# Fitting a minibinder to a YdhG-like domain

A surface that mixes aromatic rings, opposite charges and a glycine-rich loop asks a binder to cover greasy patches without stranding polar groups. That was the problem posed by this site on a YdhG-like domain-containing protein from Hyphomicrobiales. Every structure and binding effect described here was computed, and nothing was measured.

Target: MSQSPDTLIDAIGTASPTNHAIATTLRALVRSAAPMAEETVKYGGLYYAGARPFCGIFAYAAHVTLEFTRGAELDDPAGLLRGGGQYRRHLRFTSPDQIDAAVVSAYVTQAAALA

Starting binder: MSKMEELFKKVMERLEELLEKYKKEGKKELEQAVERIMRFILDLEEVGYQGIKTVEDAEKFFEDVKEDVKEIIGINEEKLKDITDTIKEVENEY

Here is the predicted structure of the unmutated complex.
């Protein structure tokens, strides 16, 4: 069965209420910071694109990532970006309390502007 | 289509087969590993395979992706063997 964004979010919640809280909070922040972005389900997560893809939300067993396709180009004053690849970086969350809305929104705004 | 573009498209086809297999077997960690590798390939496709001229370049790319997948999922290299062997089989054709 193909998944919609809402169906994917519901499945995350069935597996982990904590991951659900993280994913729904991040989803709201991405949609607020990049309201014109297309939201789809790709490769197991929420996938956001303007003219091209710029970020996604992916739930693993005990954490959720917000991933940026051009993460290496983002200004990272808070030092929160992880990842050793050439391009992709991510923020990692294990509880909703770790989400600073202003900080996350700033990363998303930068990423969307690069797209 | 360049030889390296053909290589990556063939890898993607083989990964789609593995994804379906792991979904049917209920092997969620391996499913997620394949999905993440696919995302890295799509990132590379977006930039026209910049920096990938030879099979050795492709091998380096996949080695880096393997290390990323091990870290983000918390899976060891032995559990990834079927995936990495599949990629190596394609690389050996080019």
């Amino acid at each position: 069965m193909s998944q919609s964004p809402d169906t994917l979010i519901d499945a995350i919640g069935t597996a982990s209420p904590t991951n659900h809280a993280i994913a729904t909070t991040l989803r709201a922040l991405v949609r607020s910071a990049a309201p014109m972005a297309e939201e789809t389900v790709k490769y197991g997560g929420l996938y956001y694109a303007g003219a091209r893809p710029f970020c996604g939300i992916f739930a693993y067993a005990a954490h959720v990532t917000l991933e940026f396709t051009r993460g290496a180009e983002l200004d990272d004053p808070a030092g929160l970006l992880r990842g050793g690849g050439q391009y992709r970086r991510h923020l990692r969350f294990t509880s909703p309390d770790q989400i600073d809305a202003a900080v996350v929104s700033a990363y998303v705004t930068q990423a969307a502007a690069l797209a | 289509m360049s030889k390296m573009e053909e290589l990556f498209k063939k890898v993607m086809e083989r990964l789609e087969e593995l994804l379906e297999k792991y979904k049917k077997e209920g092997k969620k960690e391996l499913e997620q590993a394949v999905e993440r590798i696919m995302r890295f390939i799509l990132d590379l496709e977006e930039v026209g395979y910049q920096g990938i001229k030879t099979v050795e370049d492709a091998e380096k790319f996949f080695e880096d992706v393997k290390e990323d997948v091990k870290e983000i999922i918390g899976i060891n290299e032995e559990k990834l063997k079927d995936i990495t062997d599949t990629i190596k089989e394609v690389e050996n054709e080019y």

The 94-residue binder met the target through its second and third helices. All mutations were in the binder, and each mutant was built on and compared with the current lead, initially the starting design.

Mutant 1. p.Ile72Trp replaced a helix 3 residue that lay against the target's Tyr60 and His90 and hydrogen-bonded through its backbone to His63. Predicted binding was much weaker. Tryptophan reached Thr65 and Arg92 but lost Tyr60 and the hydrogen bond, suggesting that the ring was too large to sit as isoleucine had.

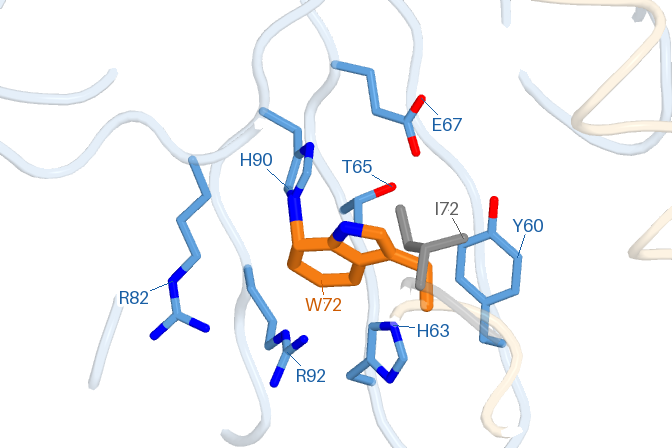
Binder p.Ile72Trp near target Tyr60, His63 and His90, with the old side chain gray, the new one orange and target residues blue. Dashes in these pictures mark polar contacts in a single prediction; the discussion ignores those that don't recur across predictions.

Mutant 2. p.Phe40Met and p.Asp43Met changed two helix 2 neighbours of the target's Arg88, the aspartate forming a salt bridge, and came with p.Ile72Val. The mutant ranked far lower. Valine kept isoleucine's contacts, while Met43 touched Arg88 without balancing its charge, one possible cost among three changes.

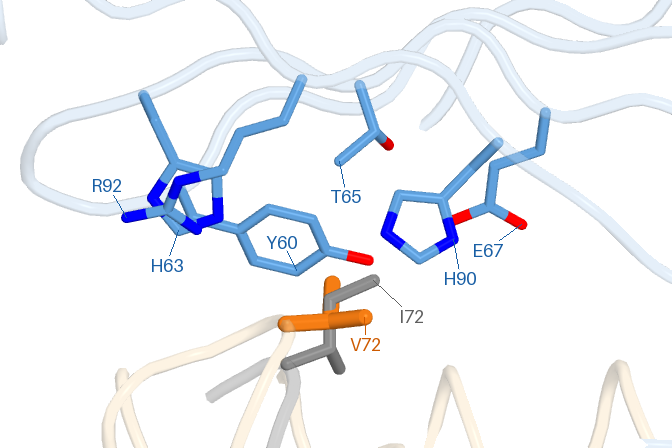
Binder p.Ile72Val near target Tyr60, His63 and His90.

Mutant 3. p.Glu35Met, p.Arg39Lys and p.Ile72Lys came together. In helix 2, Glu35 touched the target's Tyr43, while Arg39 contacted Phe58, hydrogen-bonded to Tyr60 and the Tyr43 backbone, and paired with Glu67. Predicted affinity decreased. Lys39 kept aromatic contacts but none of those polar bonds, and a new bridge from Lys72 to Glu67 apparently did not compensate.

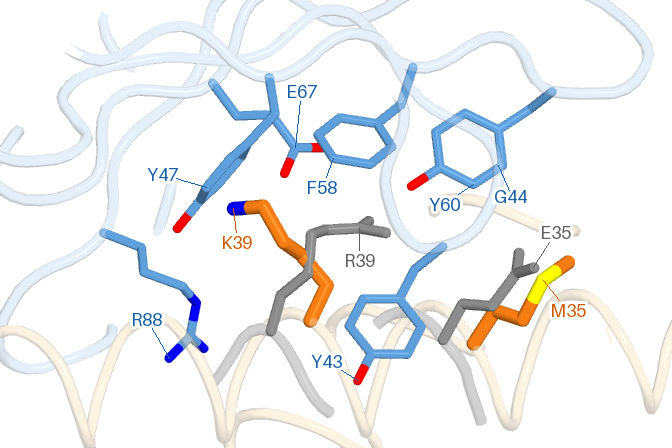
Binder p.Arg39Lys and p.Glu35Met near target Tyr43, Phe58 and Glu67.

Mutant 4. p.Leu42Thr altered another helix 2 contact with the target's Tyr43. Predicted binding was essentially unchanged. Threonine hydrogen-bonded to that tyrosine, but the binder shifted and its Arg39 lost two hydrogen bonds, so gains and losses may have cancelled.

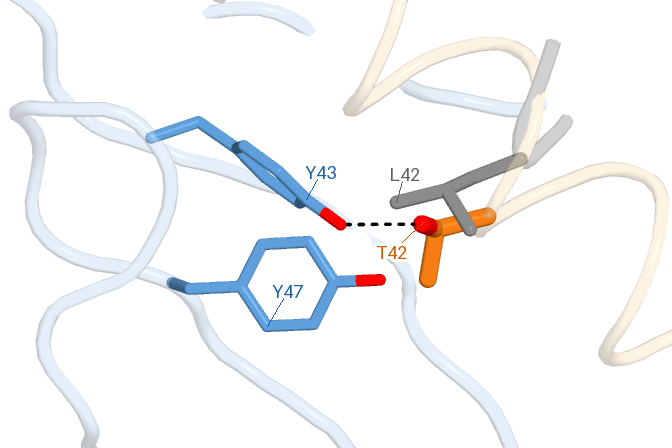
Binder p.Leu42Thr near target Tyr43 and Tyr47.

Mutant 5. p.Glu35Ile, p.Phe40Tyr and p.Asp43Trp replaced residues facing the target's Tyr43 and Arg88. The mutant scored far below the current lead. Trp43 found a broad patch including Tyr47 and Cys55, but the binder moved, losing its Gln32 contacts and the salt bridges from positions 39 and 43. The added bulk may have displaced the helix.

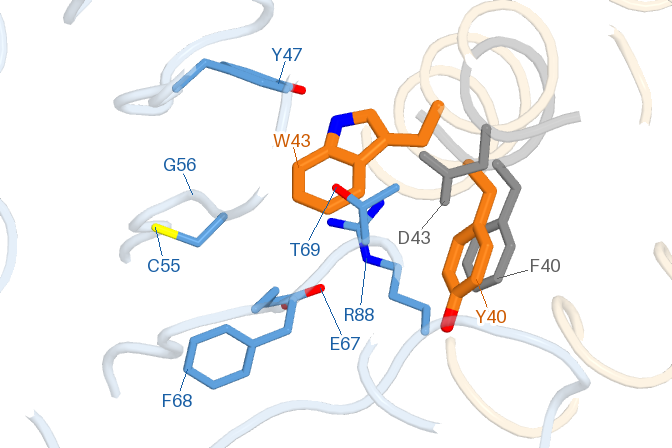
Binder p.Asp43Trp and p.Phe40Tyr near target Tyr47, Cys55 and Arg88.

Mutant 6. p.Gln32Met removed a helix 2 amide that hydrogen-bonded to the target's Ala59 backbone and rested on Tyr60. Predicted binding was reduced. Methionine still touched the ring but could not replace the bond, a likely reason for the drop. Binder Arg39 also lost its salt bridge.

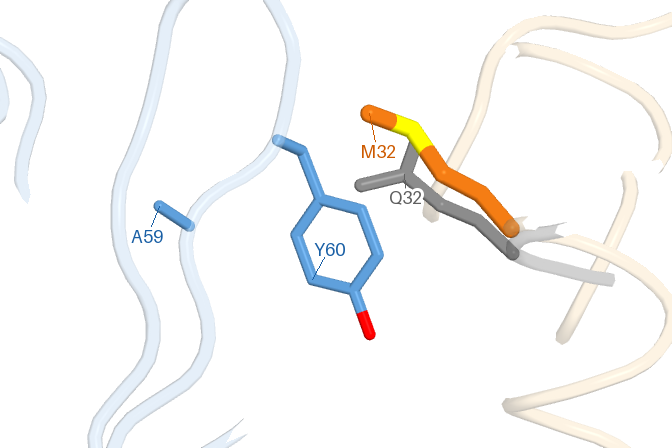
Binder p.Gln32Met beside target Ala59 and Tyr60.

Mutant 7. p.Glu35Lys and p.Arg39Lys accompanied p.Arg36Met, which replaced a helix 2 arginine bonded to the target's Tyr60 and Glu67. This combination ranked lower. Lys39 kept the Glu67 bridge this time, but Met36 made only a nonpolar contact with Tyr60 and Lys35 scarcely reached Tyr43. No single cause could be separated out.

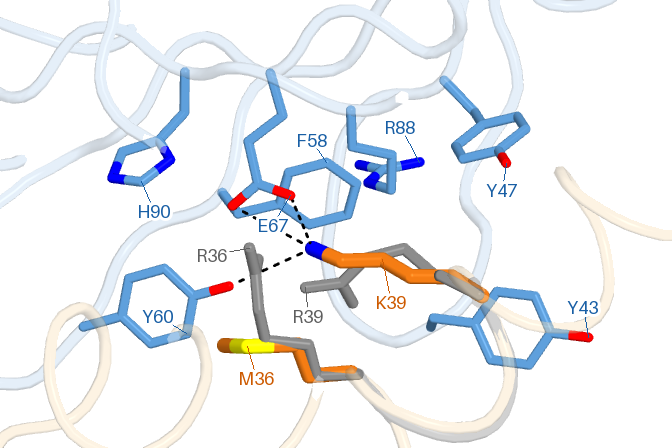
Binder p.Arg39Lys and p.Arg36Met near target Tyr60 and Glu67.

Mutant 8. p.Gln32Val and p.Arg39Val removed two hydrogen-bonding side chains, and p.Met38Trp enlarged a helix 2 residue touching the target's Tyr43. Predicted affinity decreased sharply. The binder shifted, the tryptophan only grazed Tyr43, and neither valine kept a polar bond. Together, the changes probably loosened helix 2's hold.

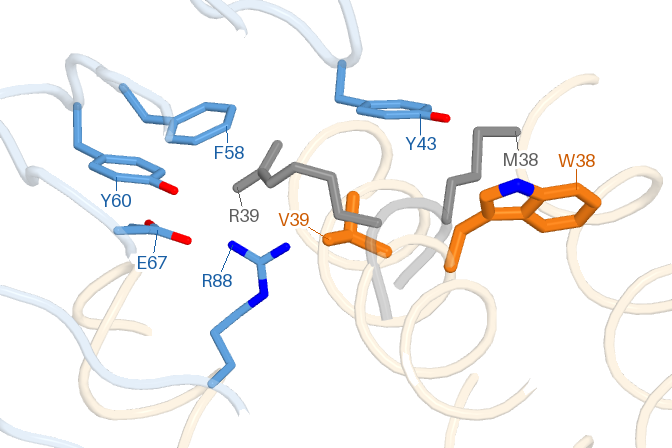
Binder p.Arg39Val and p.Met38Trp near target Tyr43, Phe58 and Arg88.

Mutant 9. p.Glu35Lys and p.Arg39Glu reversed two charges beside the target's Tyr43, alongside p.Ile72Val. Arg39 had paired with Glu67 but also lay near the like-charged Arg88. Predicted binding was weaker. Glu39 switched partners to Arg88, yet lost arginine's hydrogen bonds, and binder Gln32 let go of Ala59. Those losses may have outweighed the new pairing.

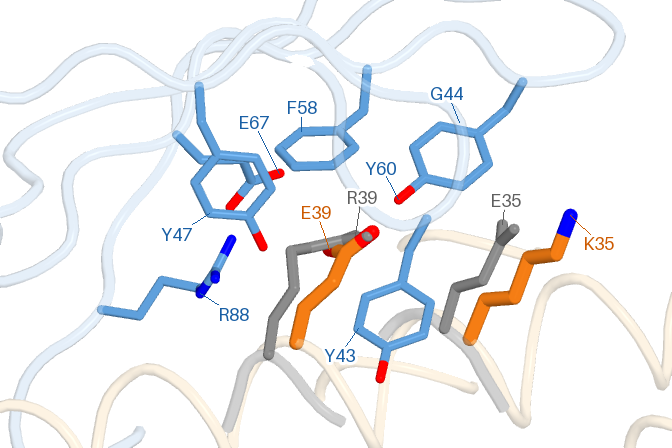
Binder p.Arg39Glu and p.Glu35Lys near target Tyr43, Glu67 and Arg88.

Mutant 10. p.Glu35Asp, p.Arg39Ile and p.Asp43Ser shortened a contact with the target's Tyr43 and removed charges paired with Glu67 and Arg88. The mutant ranked about level with the current lead. Ile39 nestled among Tyr43, Tyr47 and Phe58, and Ser43 hydrogen-bonded to Arg88. Aromatic packing plus a neutral polar partner could apparently stand in for the two salt bridges.

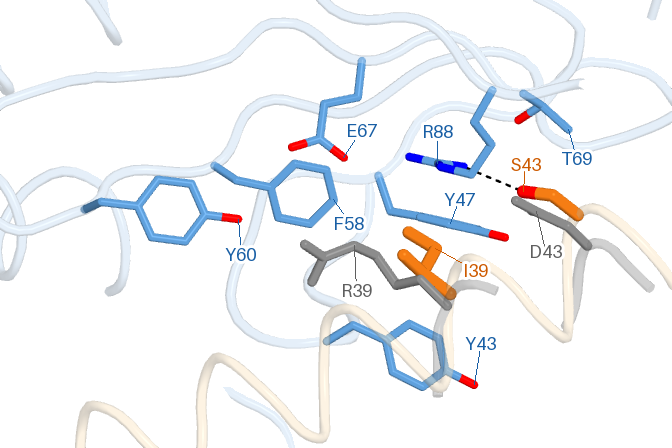
Binder p.Arg39Ile and p.Asp43Ser near target Tyr47, Phe58 and Arg88.

Mutant 11. p.Ile73Trp enlarged a helix 3 residue resting on the target's Tyr60. Predicted binding was greatly reduced. Tryptophan still touched Tyr60, but binder Ile72 lost its backbone bond to His63, perhaps because the ring nudged the helix end away.

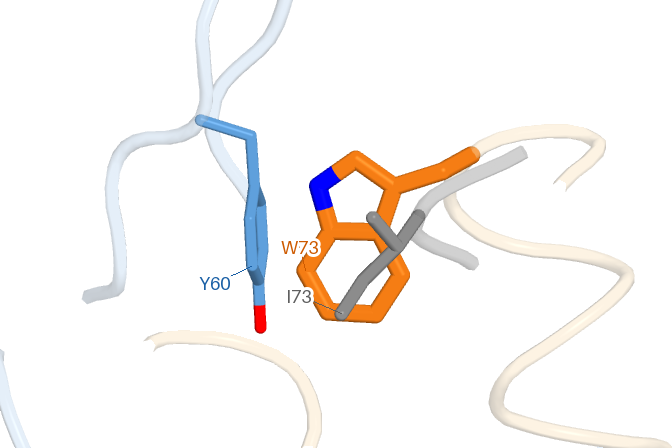
Binder p.Ile73Trp beside target Tyr60.

Mutant 12. p.Glu35Asn put a shorter, neutral side chain where glutamate had touched the target's Tyr43. Predicted affinity increased, making this the current lead. Asparagine contacted both Tyr43 and Gly44, and binder Asp68 gained a bond to the Gly84 backbone, although Arg36 lost its bond to Tyr60. A compact amide may have settled more easily against this uncharged stretch of loop.

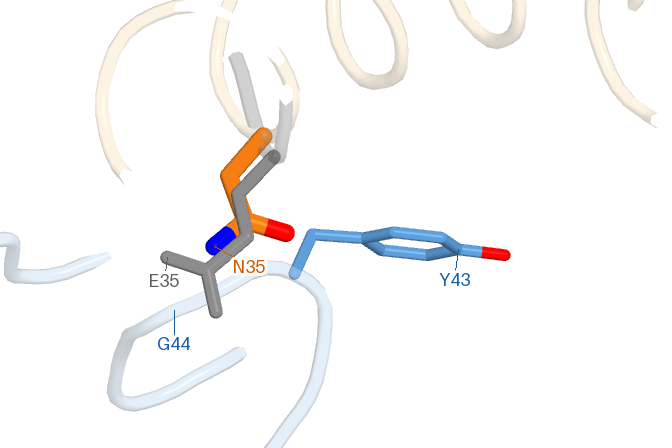
Binder p.Glu35Asn beside target Tyr43 and Gly44.

Mutant 13. p.Gln32Asn, p.Asp43Asn and p.Ile72Leu made conservative changes opposite the target's Ala59, Arg88 and Tyr60, respectively. The mutant ranked far lower. The binder shifted, Asn32 lost steady contact, Asn43 left Arg88 and Leu72 left Tyr60. Binder Arg39 also lost its polar bonds. Similar chemistry, it seemed, did not guarantee similar reach.

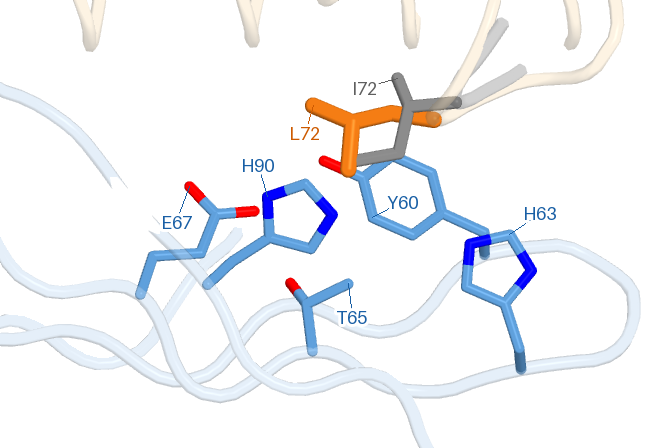
Binder p.Ile72Leu near target Tyr60, Thr65 and His90.

Mutant 14. p.Phe40Asn replaced a ring touching the target's Gly85 and Arg88, while p.Phe61Trp and p.Asp64Pro changed helix 3 residues with no lasting target contact. Predicted binding was stronger, and all three were carried forward. Asn40 stayed against Arg88, Trp61 hydrogen-bonded to Gln86, and Pro64 lay on Gly84 and Gly85. Glycines leave backbone exposed, so closer coverage of this loop plausibly helped.

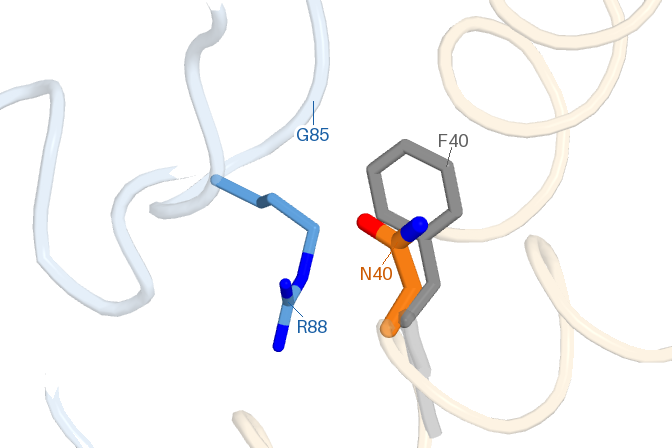
Binder p.Phe40Asn near target Gly85 and Arg88.

Mutant 15. p.Arg36Tyr, p.Gln50Tyr and p.Ile72Leu were combined. Arg36 had paired with the target's Glu67 and touched Arg88, loop residue Gln50 had brushed Gln86, and Ile72 had contacted Tyr60, His63 and His90. The mutant scored above the current lead and replaced it. Tyr36 lay against Glu67, Leu72 kept isoleucine's contacts, and the backbones of binder Tyr50 and Gly48 bonded to Gln86 and Tyr87. Better loop pairing and less positive charge near Arg88 may both have contributed.

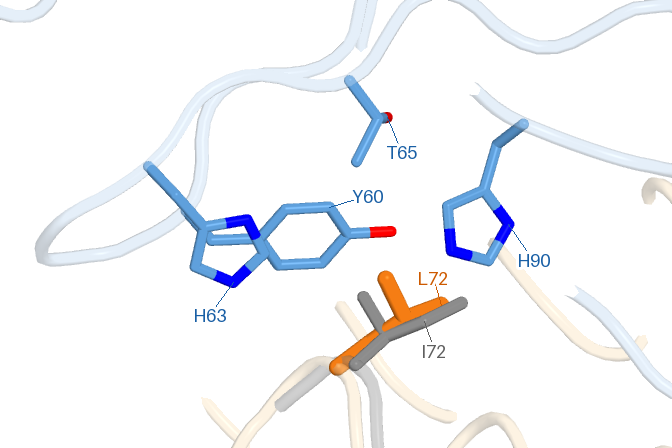
Binder p.Ile72Leu near target Tyr60, His63 and His90.

Mutant 16. p.Arg39Tyr replaced the arginine paired with the target's Glu67, p.Ile52Gly trimmed a loop residue grazing Gln86, and p.Asp68Tyr enlarged a helix 3 contact with Gly83 and Gly84. Predicted binding was much weaker. Both tyrosines made extensive contacts, so the size of the drop was not readily explained, though the Glu67 bridge and binder Gly48's bond to Tyr87 disappeared.

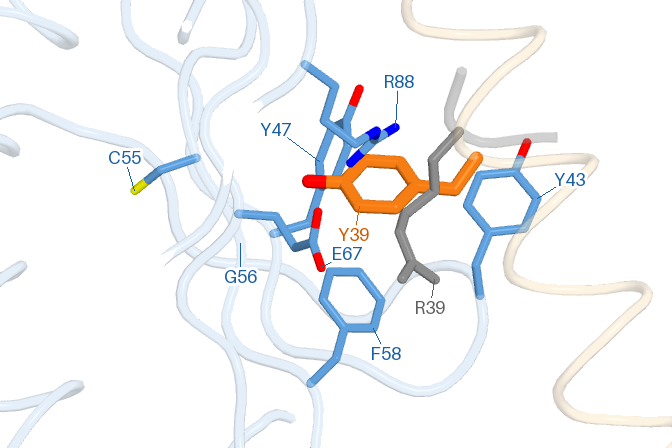
Binder p.Arg39Tyr near target Tyr43, Phe58, Glu67 and Arg88.

Mutant 17. p.Ile52Met changed only that loop residue at the fringe of the target's Gln86. Predicted affinity stayed about the same. Methionine made no steady contact, consistent with a peripheral position, and losing binder Gly48's bond to Tyr87 carried no evident cost.

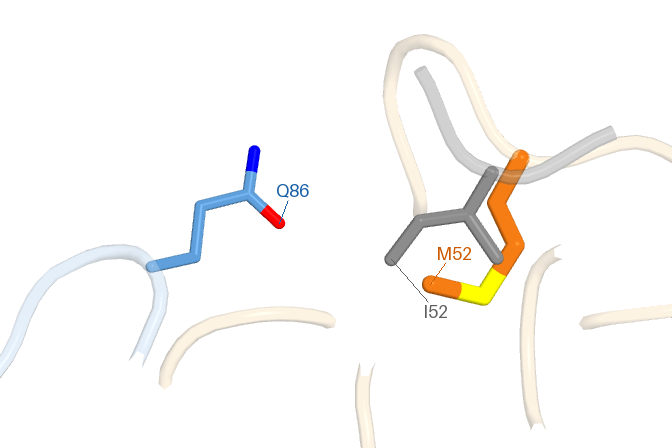
Binder p.Ile52Met near target Gln86.

Mutant 18. p.Leu44Val shortened a helix 2 residue skimming the target's Gln86 and Tyr87, while p.Asp68Leu and p.Glu71Lys removed helix 3 acids bonded to the Gly84 backbone and Arg82. This mutant scored far below the current lead. Leu68 touched Gly84 without bonding, and Val44 and Lys71 made no stable contact. Losing both polar links to this loop probably hurt.

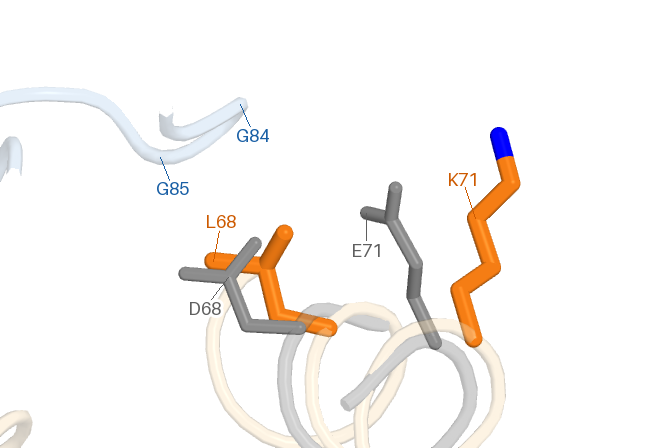
Binder p.Asp68Leu and p.Glu71Lys near target Gly84 and Gly85, with the old binder laid onto the new pose.

Mutant 19. p.Gln32Leu, p.Tyr36Gln and p.Met38Phe changed contacts with the target's Ala59, Glu67 and Tyr43, respectively. Predicted binding was reduced. Gln36 hydrogen-bonded to Tyr60 and Phe38 stayed on Tyr43, but Leu32 could not bond to Ala59, a loss shared by every replacement at that position.

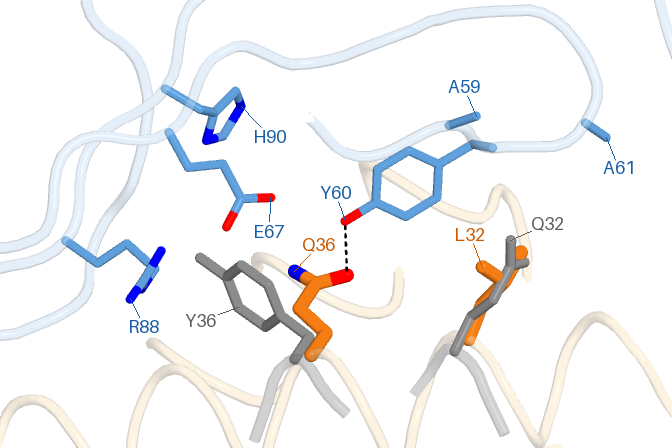
Binder p.Tyr36Gln and p.Gln32Leu near target Ala59, Tyr60 and Glu67.

Mutant 15 was the best design overall, ranking far above the start with a confidently predicted interface. It carried p.Glu35Asn, p.Arg36Tyr, p.Phe40Asn, p.Gln50Tyr, p.Phe61Trp, p.Asp64Pro and p.Ile72Leu.

Final binder: MSKMEELFKKVMERLEELLEKYKKEGKKELEQAVNYIMRNILDLEEVGYYGIKTVEDAEKWFEPVKEDVKELIGINEEKLKDITDTIKEVENEY

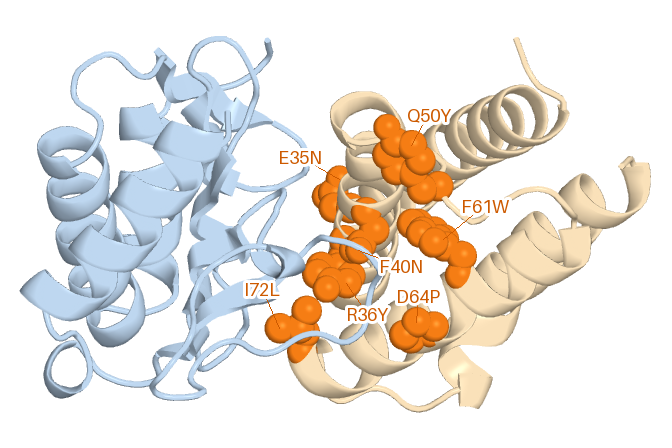
The final complex, with the target pale blue, the binder pale orange and side chains that differ from the start as orange spheres.

Along binder helix 2, the predictions favored glutamine at 32 to reach the target's Ala59 backbone and a small neutral amide at 35 against Tyr43. Position 39 suited arginine, which joined aromatic packing to a Glu67 salt bridge, while 43 suited a small polar partner for Arg88. Isoleucine and serine were tolerated at those two positions in one combination.

Along the target's loop from Arg82 to Tyr87, the predictions favored acids at binder positions 68 and 71, with Tyr50, Trp61 and Pro64 adding coverage, although these were all tested in groups. Positions 72 and 73 suited medium aliphatic side chains against the target's Tyr60. The changes to avoid were tryptophan at either of those positions, bulky hydrophobic residues at 43, and added packing that came at the expense of several polar bonds.